# Notebook: a nanobody against an SRPBCC family protein

The target is a bacterial SRPBCC family protein; the binder is a nanobody, and both chains are numbered sequentially.

Target sequence: MSIHFEHSILVPQSPDDVFATLDDFSATPKWLERCTGIEKLEPGPNSEGQALRYSYLEHGRAGVMEGRISVREPGRRLSMIYVDKMMQVTVDFRMALHNDGTELTHAVTIEPKTFFARLFSPMLRRQLPKQTVGAMEKLRGYLASISMKA

Starting nanobody, the first template: QVQLVESGGGLVQAGGSLRLSCAASGRTSSLYVMGWFRQAPGKERESVAAINLRNGETHYADSVKGRFTISRDNSKNTVYLQMNSLKPEDTAVYYCAAYRAGSIPGLRANAYWGQGTQVTVSS

The predicted pose of the binder on its target:
């Protein structure tokens, strides 16, 4: 049984600028709490199917998930799927033009892969909204910080 | 940190019973799930049984359903695995695991592991 949450924010940056920020995986640790890196496992420009390794730190403990870019539509949509032995996590960003800025929608879907992982579902349902909203506010702040340098 | 100490392993004849205990100590207030894994020689570690410490929900591997029971004593942060009708196939090192409540994707990184206790079932 999957767990899903989505949240939208308005930001003054253009859809192309928001997309460029999300598409720059080297910047992701600068705004996404717990993320320590996203590594491209194949050389070349970003494309659908690009293999990724997501690295994170939680309470001083490191971990990884393997993933890929599942949808890439410049200026409109970027989506990734990440997996480990317990879970599949789908991360989706959609951008729509709004008054010269962007309505940015972030959706996260968690699919527990084992019965053991399903024991965590009540906690995941409670935490996912908090994490998703928090990530979007951190992204808003990051976008503002890099736009002021322009 | 959290420390886990398993006890109760040993040698038992097929059809017999053992009870494993796992006592958690340290910063235990955030523990959310505790459970048992096992690893037989040459095999991958597999889940055996687990319990959600908040709501009491349990899960068991199909291979142990009806024979093993997980239970808890939250006042002492201890979980038990009662293993009945033991088979030679149950021979493994049994590990206690405890998981903090955490964020996504950090679920596996929130795990704490015991040192393991050997269970050997002779035919």
């Amino acid at each position: 049984m999957s767990i899903h949450f989505e949240h939208s924010i308005l930001v003054p940056q253009s859809p192309d600028d928001v997309f460029a920020t999300l598409d720059d995986f080297s910047a992701t640790p600068k705004w996404l709490e717990r993320c320590t890196g996203i590594e491209k496992l194949e050389p070349g420009p970003n494309s659908e199917g690009q293999a990724l390794r997501y690295s994170y730190l939680e309470h001083g403990r490191a971990g990884v998930m393997e993933g890929r870019i599942s949808v890439r539509e410049p200026g409109r949509r970027l989506s990734m799927i990440y997996v480990d032995k317990m879970m599949q996590v789908t991360v989706d960003f959609r951008m729509a033009l709004h008054n010269d800025g962007t309505e940015l929608t972030h959706a996260v879907t968690i699919e527990p892969k084992t019965f053991f992982a399903r024991l965590f579902s009540p906690m995941l349902r409670r935490q996912l909204p908090k994490q998703t909203v928090g990530a979007m506010e951190k992204l808003r702040g990051y976008l503002a910080s890099i736009s002021m340098k322009a | 940190q959290v420390q886990l100490v398993e006890s109760g392993g040993g040698l038992v004849q097929a059809g017999g019973s053992l009870r494993l205990s796992c006592a958690a100590s340290g910063r235990t207030s955030s523990l959310y799930v505790m459970g048992w894994f096992r690893q037989a020689p040459g095999k991958e570690r597999e889940s055996v049984a687990a319990i959600n410490l908040r709501n009491g929900e349990t899960h068991y591997a199909d291979s142990v359903k009806g024979r093993f029971t997980i239970s808890r004593d939250n006042s002492k942060n201890t979980v038990y695995l009662q293993m009945n009708s033991l088979k030679p196939e149950d021979t493994a090192v049994y590990y206690c695991a405890a998981y903090r409540a955490g964020s996504i994707p950090g679920l596996r990184a929130n795990a704490y592991w015991g040192q393991g206790t050997q269970v050997t079932v002779s035919s």

Nothing here has been tested for binding: the structures and the effects described are all output from a structure prediction model.

## The CDR3 tip and its flanks

The first candidate makes one change, P105I, in the binder's CDR3. Predicted binding is unchanged, and the template stays as it was. P105 packs against Y54, Y56 and M65 on the target's strands, and I105 meets the same three residues. One nonpolar side chain probably does the job of the other here. Nearby, the binder's S103 loses its hydrogen bond to the target's R34 and its packing on Q131, with no visible penalty.

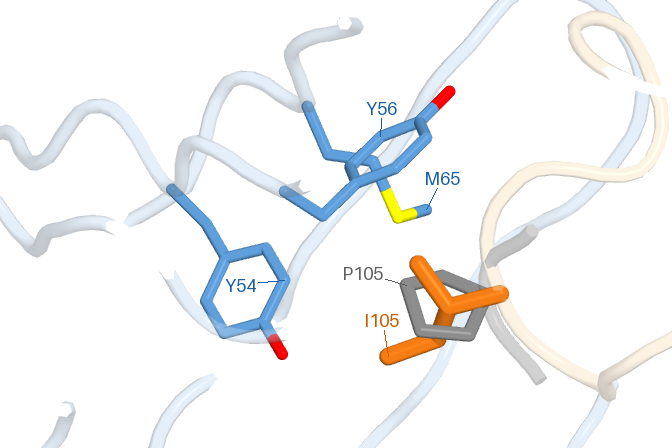
P105I in close-up, with the old side chain gray, the new one orange and the target's Y54, Y56 and M65 blue. Only one of the repeated predictions is pictured each time, with dashes for its possible hydrogen bonds; a bond that most other predictions lack is treated as absent in the text.

The next candidate is S103V+P105I+R108D, all in CDR3. Predicted binding is improved, and this becomes the template. S103 had hydrogen bonds to the target's R34 and E58; V103 keeps only packing on E58. I105 holds its three contacts, while D108 still packs on M86 but no longer on D84. Elsewhere, the side chain of N110 now bonds to the backbone of E58. P105I alone was neutral, so the gain seems to need S103V, R108D or a combination. The contacts, several of them lost, don't explain it.

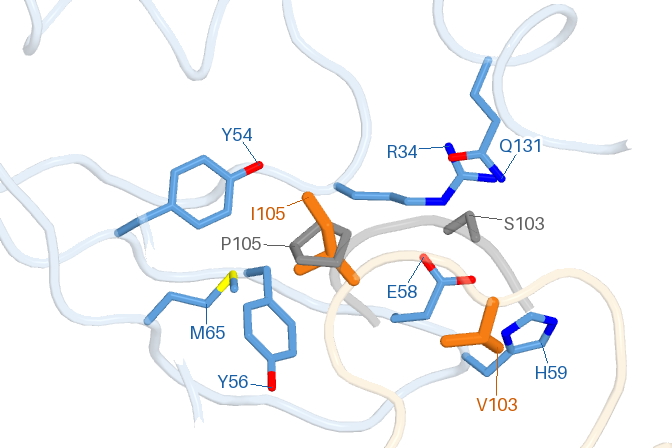
P105I and S103V in close-up, with the target's R34, Y54, Y56, E58, H59, M65 and Q131.

Now Y99F+V103R+N110V goes onto the new template, again all in CDR3. This candidate scores far below it and is set aside. F99 keeps Y99's packing on M86, F116 and F120. R103 reaches R34, E58 and Q131, but it brings a positive charge close to the positive R34, a plausible cost. V110 loses N110's hydrogen bonds to E58 and R61 and only grazes the target. The three changes can't be separated.

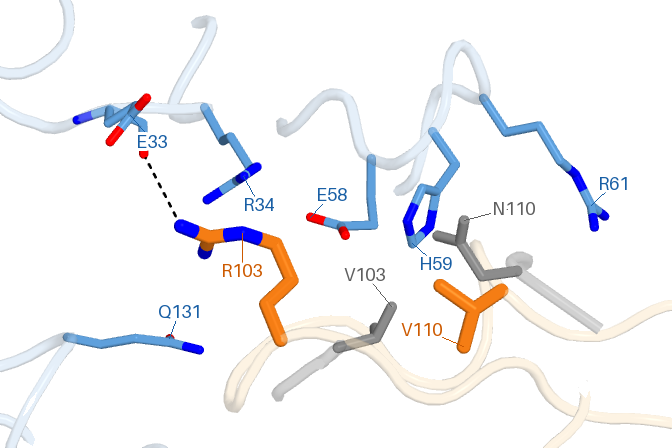
V103R and N110V in close-up, with the target's E33, R34, E58, H59, R61 and Q131.

I104L is tried alone, where CDR3 meets the target's long helix. The computed ranking is about level with the template, which is kept. I104 packs on L124, Q127, L128 and Q131; L104 does the same and adds the target's I110. The two side chains are alike in size and polarity, which probably explains the tie.

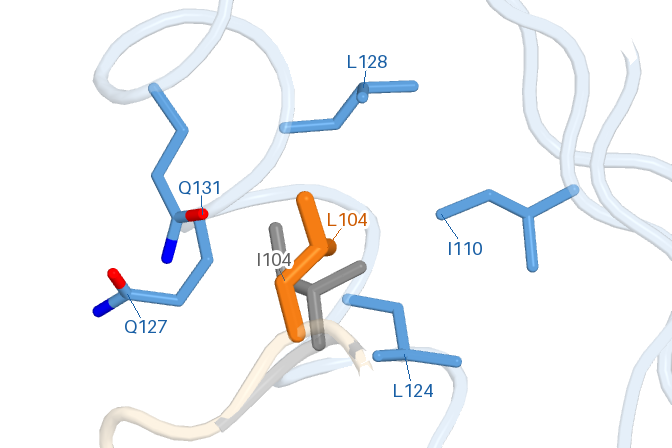
I104L in close-up, with the target's I110, L124, Q127, L128 and Q131.

Next comes V103W, also alone. Predicted binding is reduced, and V103 remains in the template. On paper W103 gains: it packs on R34, E58 and Q131, and its backbone bonds to E58. But L107 loses its packing on M86, and N110 loses both its side-chain bond to the backbone of E58 and its packing on R61. The much larger side chain may be unsettling its neighbors.

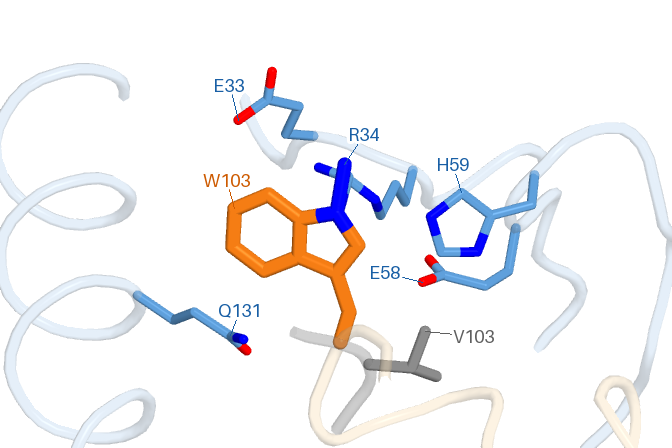
V103W in close-up, with the target's E33, R34, E58, H59 and Q131.

## Across CDR3, with a touch of CDR2

This candidate combines N55P in CDR2 with Y99I+G106I+A111L in CDR3. It scores far below the template and is not carried forward. N55 had only a faint contact with the target's P122, and P55 has no lasting one. I99 still packs on F116 and F120 but loses M86. I106 gains nonpolar contact with M86, M87 and F120, and L111 with M86 and F116. L111 also gives up the backbone hydrogen bond that A111 makes to R61, perhaps because its side chain is bulkier. Which change does the most harm is unknown.

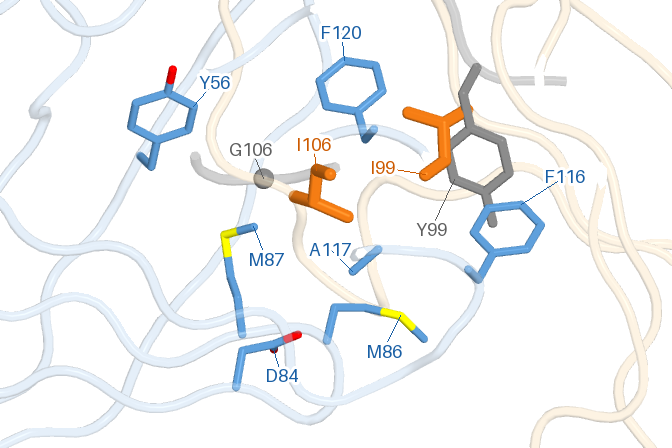
Y99I and G106I in close-up, with the target's Y56, D84, M86, M87, F116, A117 and F120.

G102Y+D108I+Y112F follows, entirely within CDR3. Predicted binding is reduced, so the template holds. I108 keeps D108's packing on M86, and F112 keeps Y112's packing on R61. Y102 is the visible difference: G102 made only faint contacts, whereas the tyrosine packs on the target's H59, and the binder's R100 loses its own packing there. The bulky newcomer may be crowding R100 out, though the other two changes could also contribute.

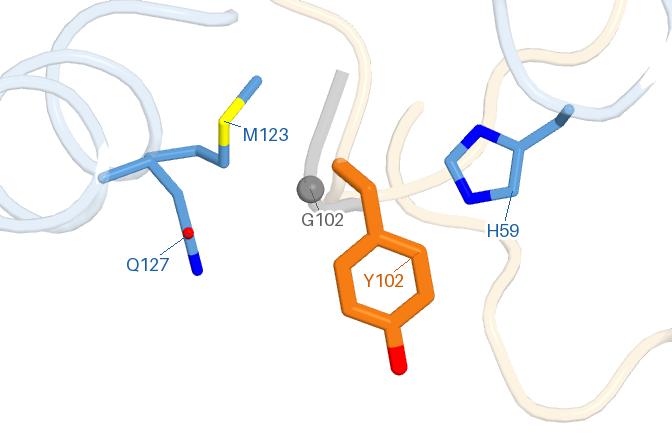
G102Y in close-up, with the target's H59, M123 and Q127.

Another CDR3 set is Y99F+N110R+Y112F. It scores far below the template, which stays in place. F99 keeps F116 and F120 but loses M86, while F112 still packs on R61. R110 retains the backbone hydrogen bond to R61, but N110's side-chain bond to the backbone of E58 is gone, as is its packing on R61. Bringing a positive side chain near the positive R61 is a likely cost, but not one this set can isolate.

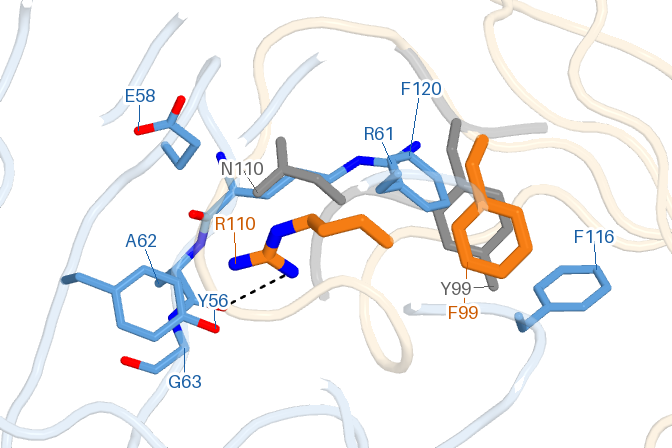
N110R and Y99F in close-up, with the target's Y56, E58, R61, A62, G63, F116 and F120.

## The strand-facing side of CDR3

A109N is made alone, where CDR3 runs beside the target's strands. Predicted binding is improved, and N109 joins the template. A109 packs on Y56 and makes a backbone hydrogen bond to R61. N109 keeps that bond, and its side chain adds hydrogen bonds to Y56 and to the backbone of A62. Alanine's side chain can't form such bonds, so they are a reasonable explanation for the gain. It comes even though N110 and Y112 lose their packing on R61.

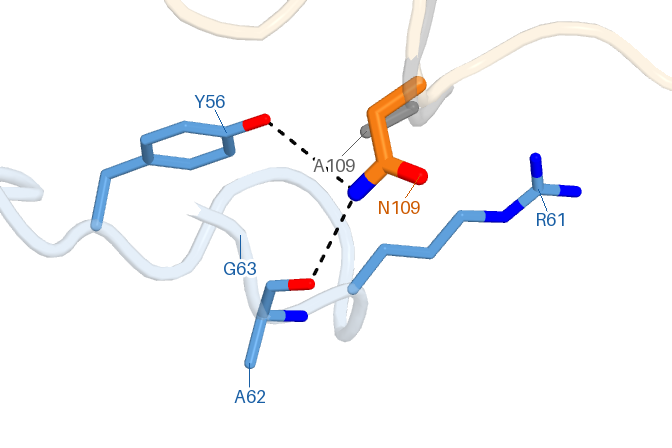
A109N in close-up, with the target's Y56, R61, A62 and G63.

Two positions along, A111D is also tested alone. This candidate scores far below the template, and A111 stays. D111 keeps the backbone hydrogen bond to R61, yet its negative side chain forms no salt bridge with that positive residue. The binder's H59 loses its packing on F116. The contacts don't account for so large a drop.

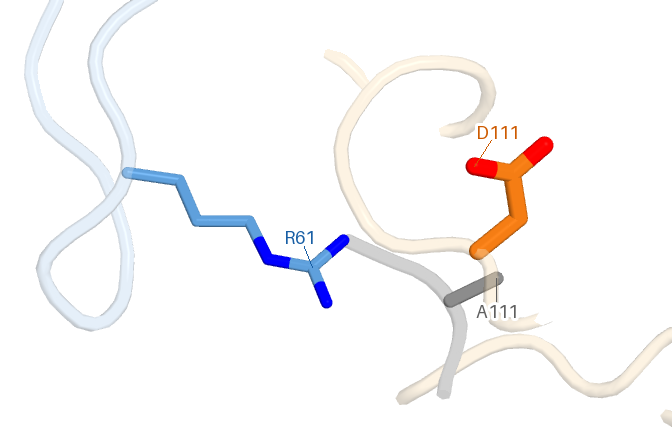
A111D in close-up, with the target's R61.

R100P+G102R+I105G+N109Y changes four CDR3 positions at once. Predicted binding is far worse, and the template is unchanged. P100 loses R100's packing on the target's H59, while R102 gains packing on E58. G105 only brushes the strands where I105 packed on Y56 and M65. Y109 packs on G63 and V64 but has none of N109's hydrogen bonds. Glycine has no side chain to fill I105's place, which probably hurts, though its share can't be measured.

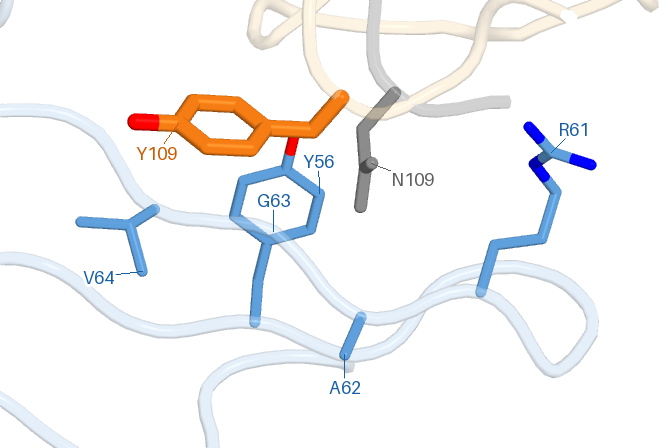
N109Y in close-up, with the target's Y56, R61, A62, G63 and V64.

## CDR2 and CDR3 together

E57Q is a single change in CDR2. Predicted binding is unchanged, and E57 is kept. Both side chains pack on the target's L119. They are close in size, and the negative charge seems to matter little here.

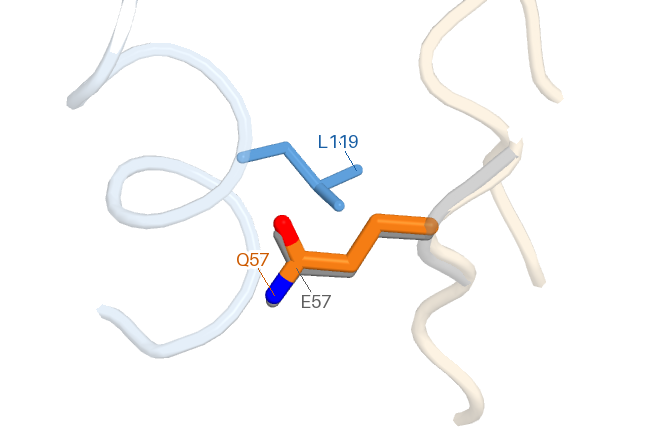
E57Q in close-up, with the target's L119.

A50G in CDR2 is then combined with A101N+I104L+N110S in CDR3. Predicted binding is improved, and all four changes enter the template. G50 only grazes F116 and L119, where A50 packed on F116. N101 touches M123 and Q127 lightly. L104 now packs on Q131 alone, but its backbone bonds to E58; S110 makes a backbone hydrogen bond to R61. Framework residues S47 and A61 also pack on the target's F115, and S47 on F116, perhaps because the smaller G50 leaves them room. I104L was neutral on an earlier template, and no single change can be credited.

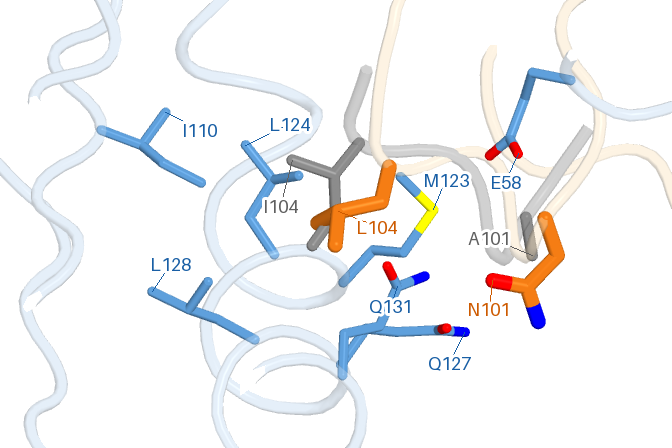
I104L and A101N in close-up, with the target's E58, I110, M123, L124, Q127, L128 and Q131.

G50D+Y99N+L107V+S110G spans both loops. It scores far below the template and is dropped. In the template, Y99 packs on M86, F116 and F120, L107 on F120, M123 and L124, and S110 bonds through its backbone to R61. None of the four new residues is placed reliably by the model, so their contacts can't be read. Polar N99 is a poor match for the two phenylalanines, a likely part of the problem.

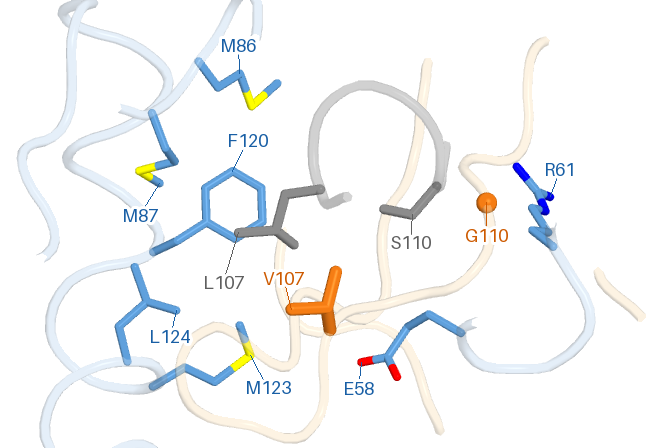
L107V and S110G laid onto the earlier design's pose, with the target's E58, R61, M86, M87, F120, M123 and L124.

G50A+V103S+D108E also touches both loops. Predicted binding is reduced, and the template stands. A50 regains packing on F116, but A61 loses F115. S103 bonds to E58 yet gives up V103's packing on E58 and the target's H59. E108 keeps D108's contacts with D84, K85 and M86 and adds a side-chain bond to the backbone of K85. Extra hydrogen bonds evidently don't guarantee a gain; the loss of nonpolar packing by S103 may weigh more.

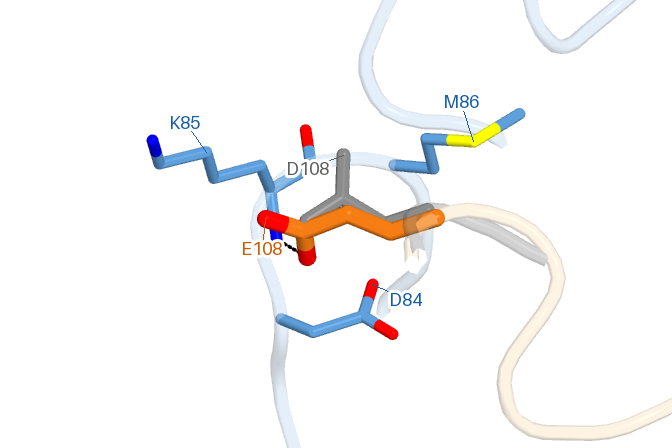
D108E in close-up, with the target's D84, K85 and M86.

## The best design and what the target favors

The best design is the template that gained A50G+A101N+I104L+N110S. Its predicted binding is far better than the starting nanobody's.

Final nanobody: QVQLVESGGGLVQAGGSLRLSCAASGRTSSLYVMGWFRQAPGKERESVAGINLRNGETHYADSVKGRFTISRDNSKNTVYLQMNSLKPEDTAVYYCAAYRNGVLIGLDNSAYWGQGTQVTVSS

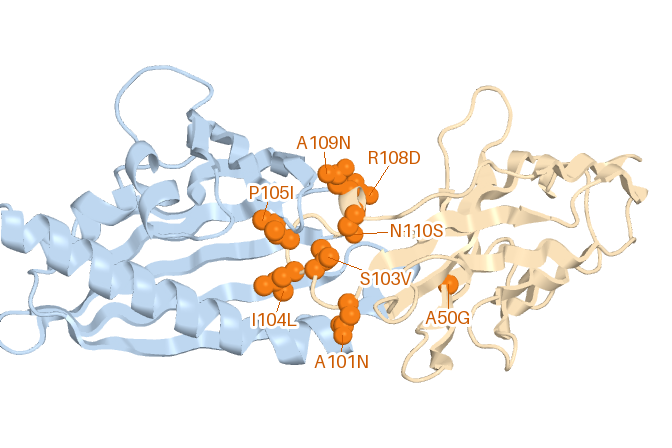
The whole final complex, target pale blue and binder pale orange, with side chains that differ from the start shown as orange spheres.

The predictions favor a nonpolar, partly aromatic surface against the target's helices. Y32, V33, F37 and Y99 cover F116 and its neighbors L119, F120 and M123, and L107 packs nearby. Every set that alters Y99 scores worse, even with phenylalanine, but never in isolation.

At the CDR3 tip, position 103 favors a modest nonpolar valine: tryptophan alone is worse, and arginine and serine appear only in losing sets. Position 104 accepts isoleucine or leucine, and 105 accepts proline or isoleucine, while glycine at 105 belongs to a set that fails badly. Aspartate at 108 is in the best design, but its own effect is untested.

Beside the strands, asparagine at 109 has the clearest support, with its side chain bonding to Y56 or the backbone of A62. Position 110 does best with small polar asparagine or serine; valine, arginine and glycine all sit in poor sets. Position 111 favors alanine: aspartate alone is far worse, and leucine arrives in a poor set.

In CDR2, glycine at 50 is favored only tentatively, and 57 tolerates glutamate or glutamine against L119. What to avoid, then, is added bulk at 103, charge at 111 and, less certainly, positive charge near R34 or R61. More contacts alone are no assurance of a better prediction.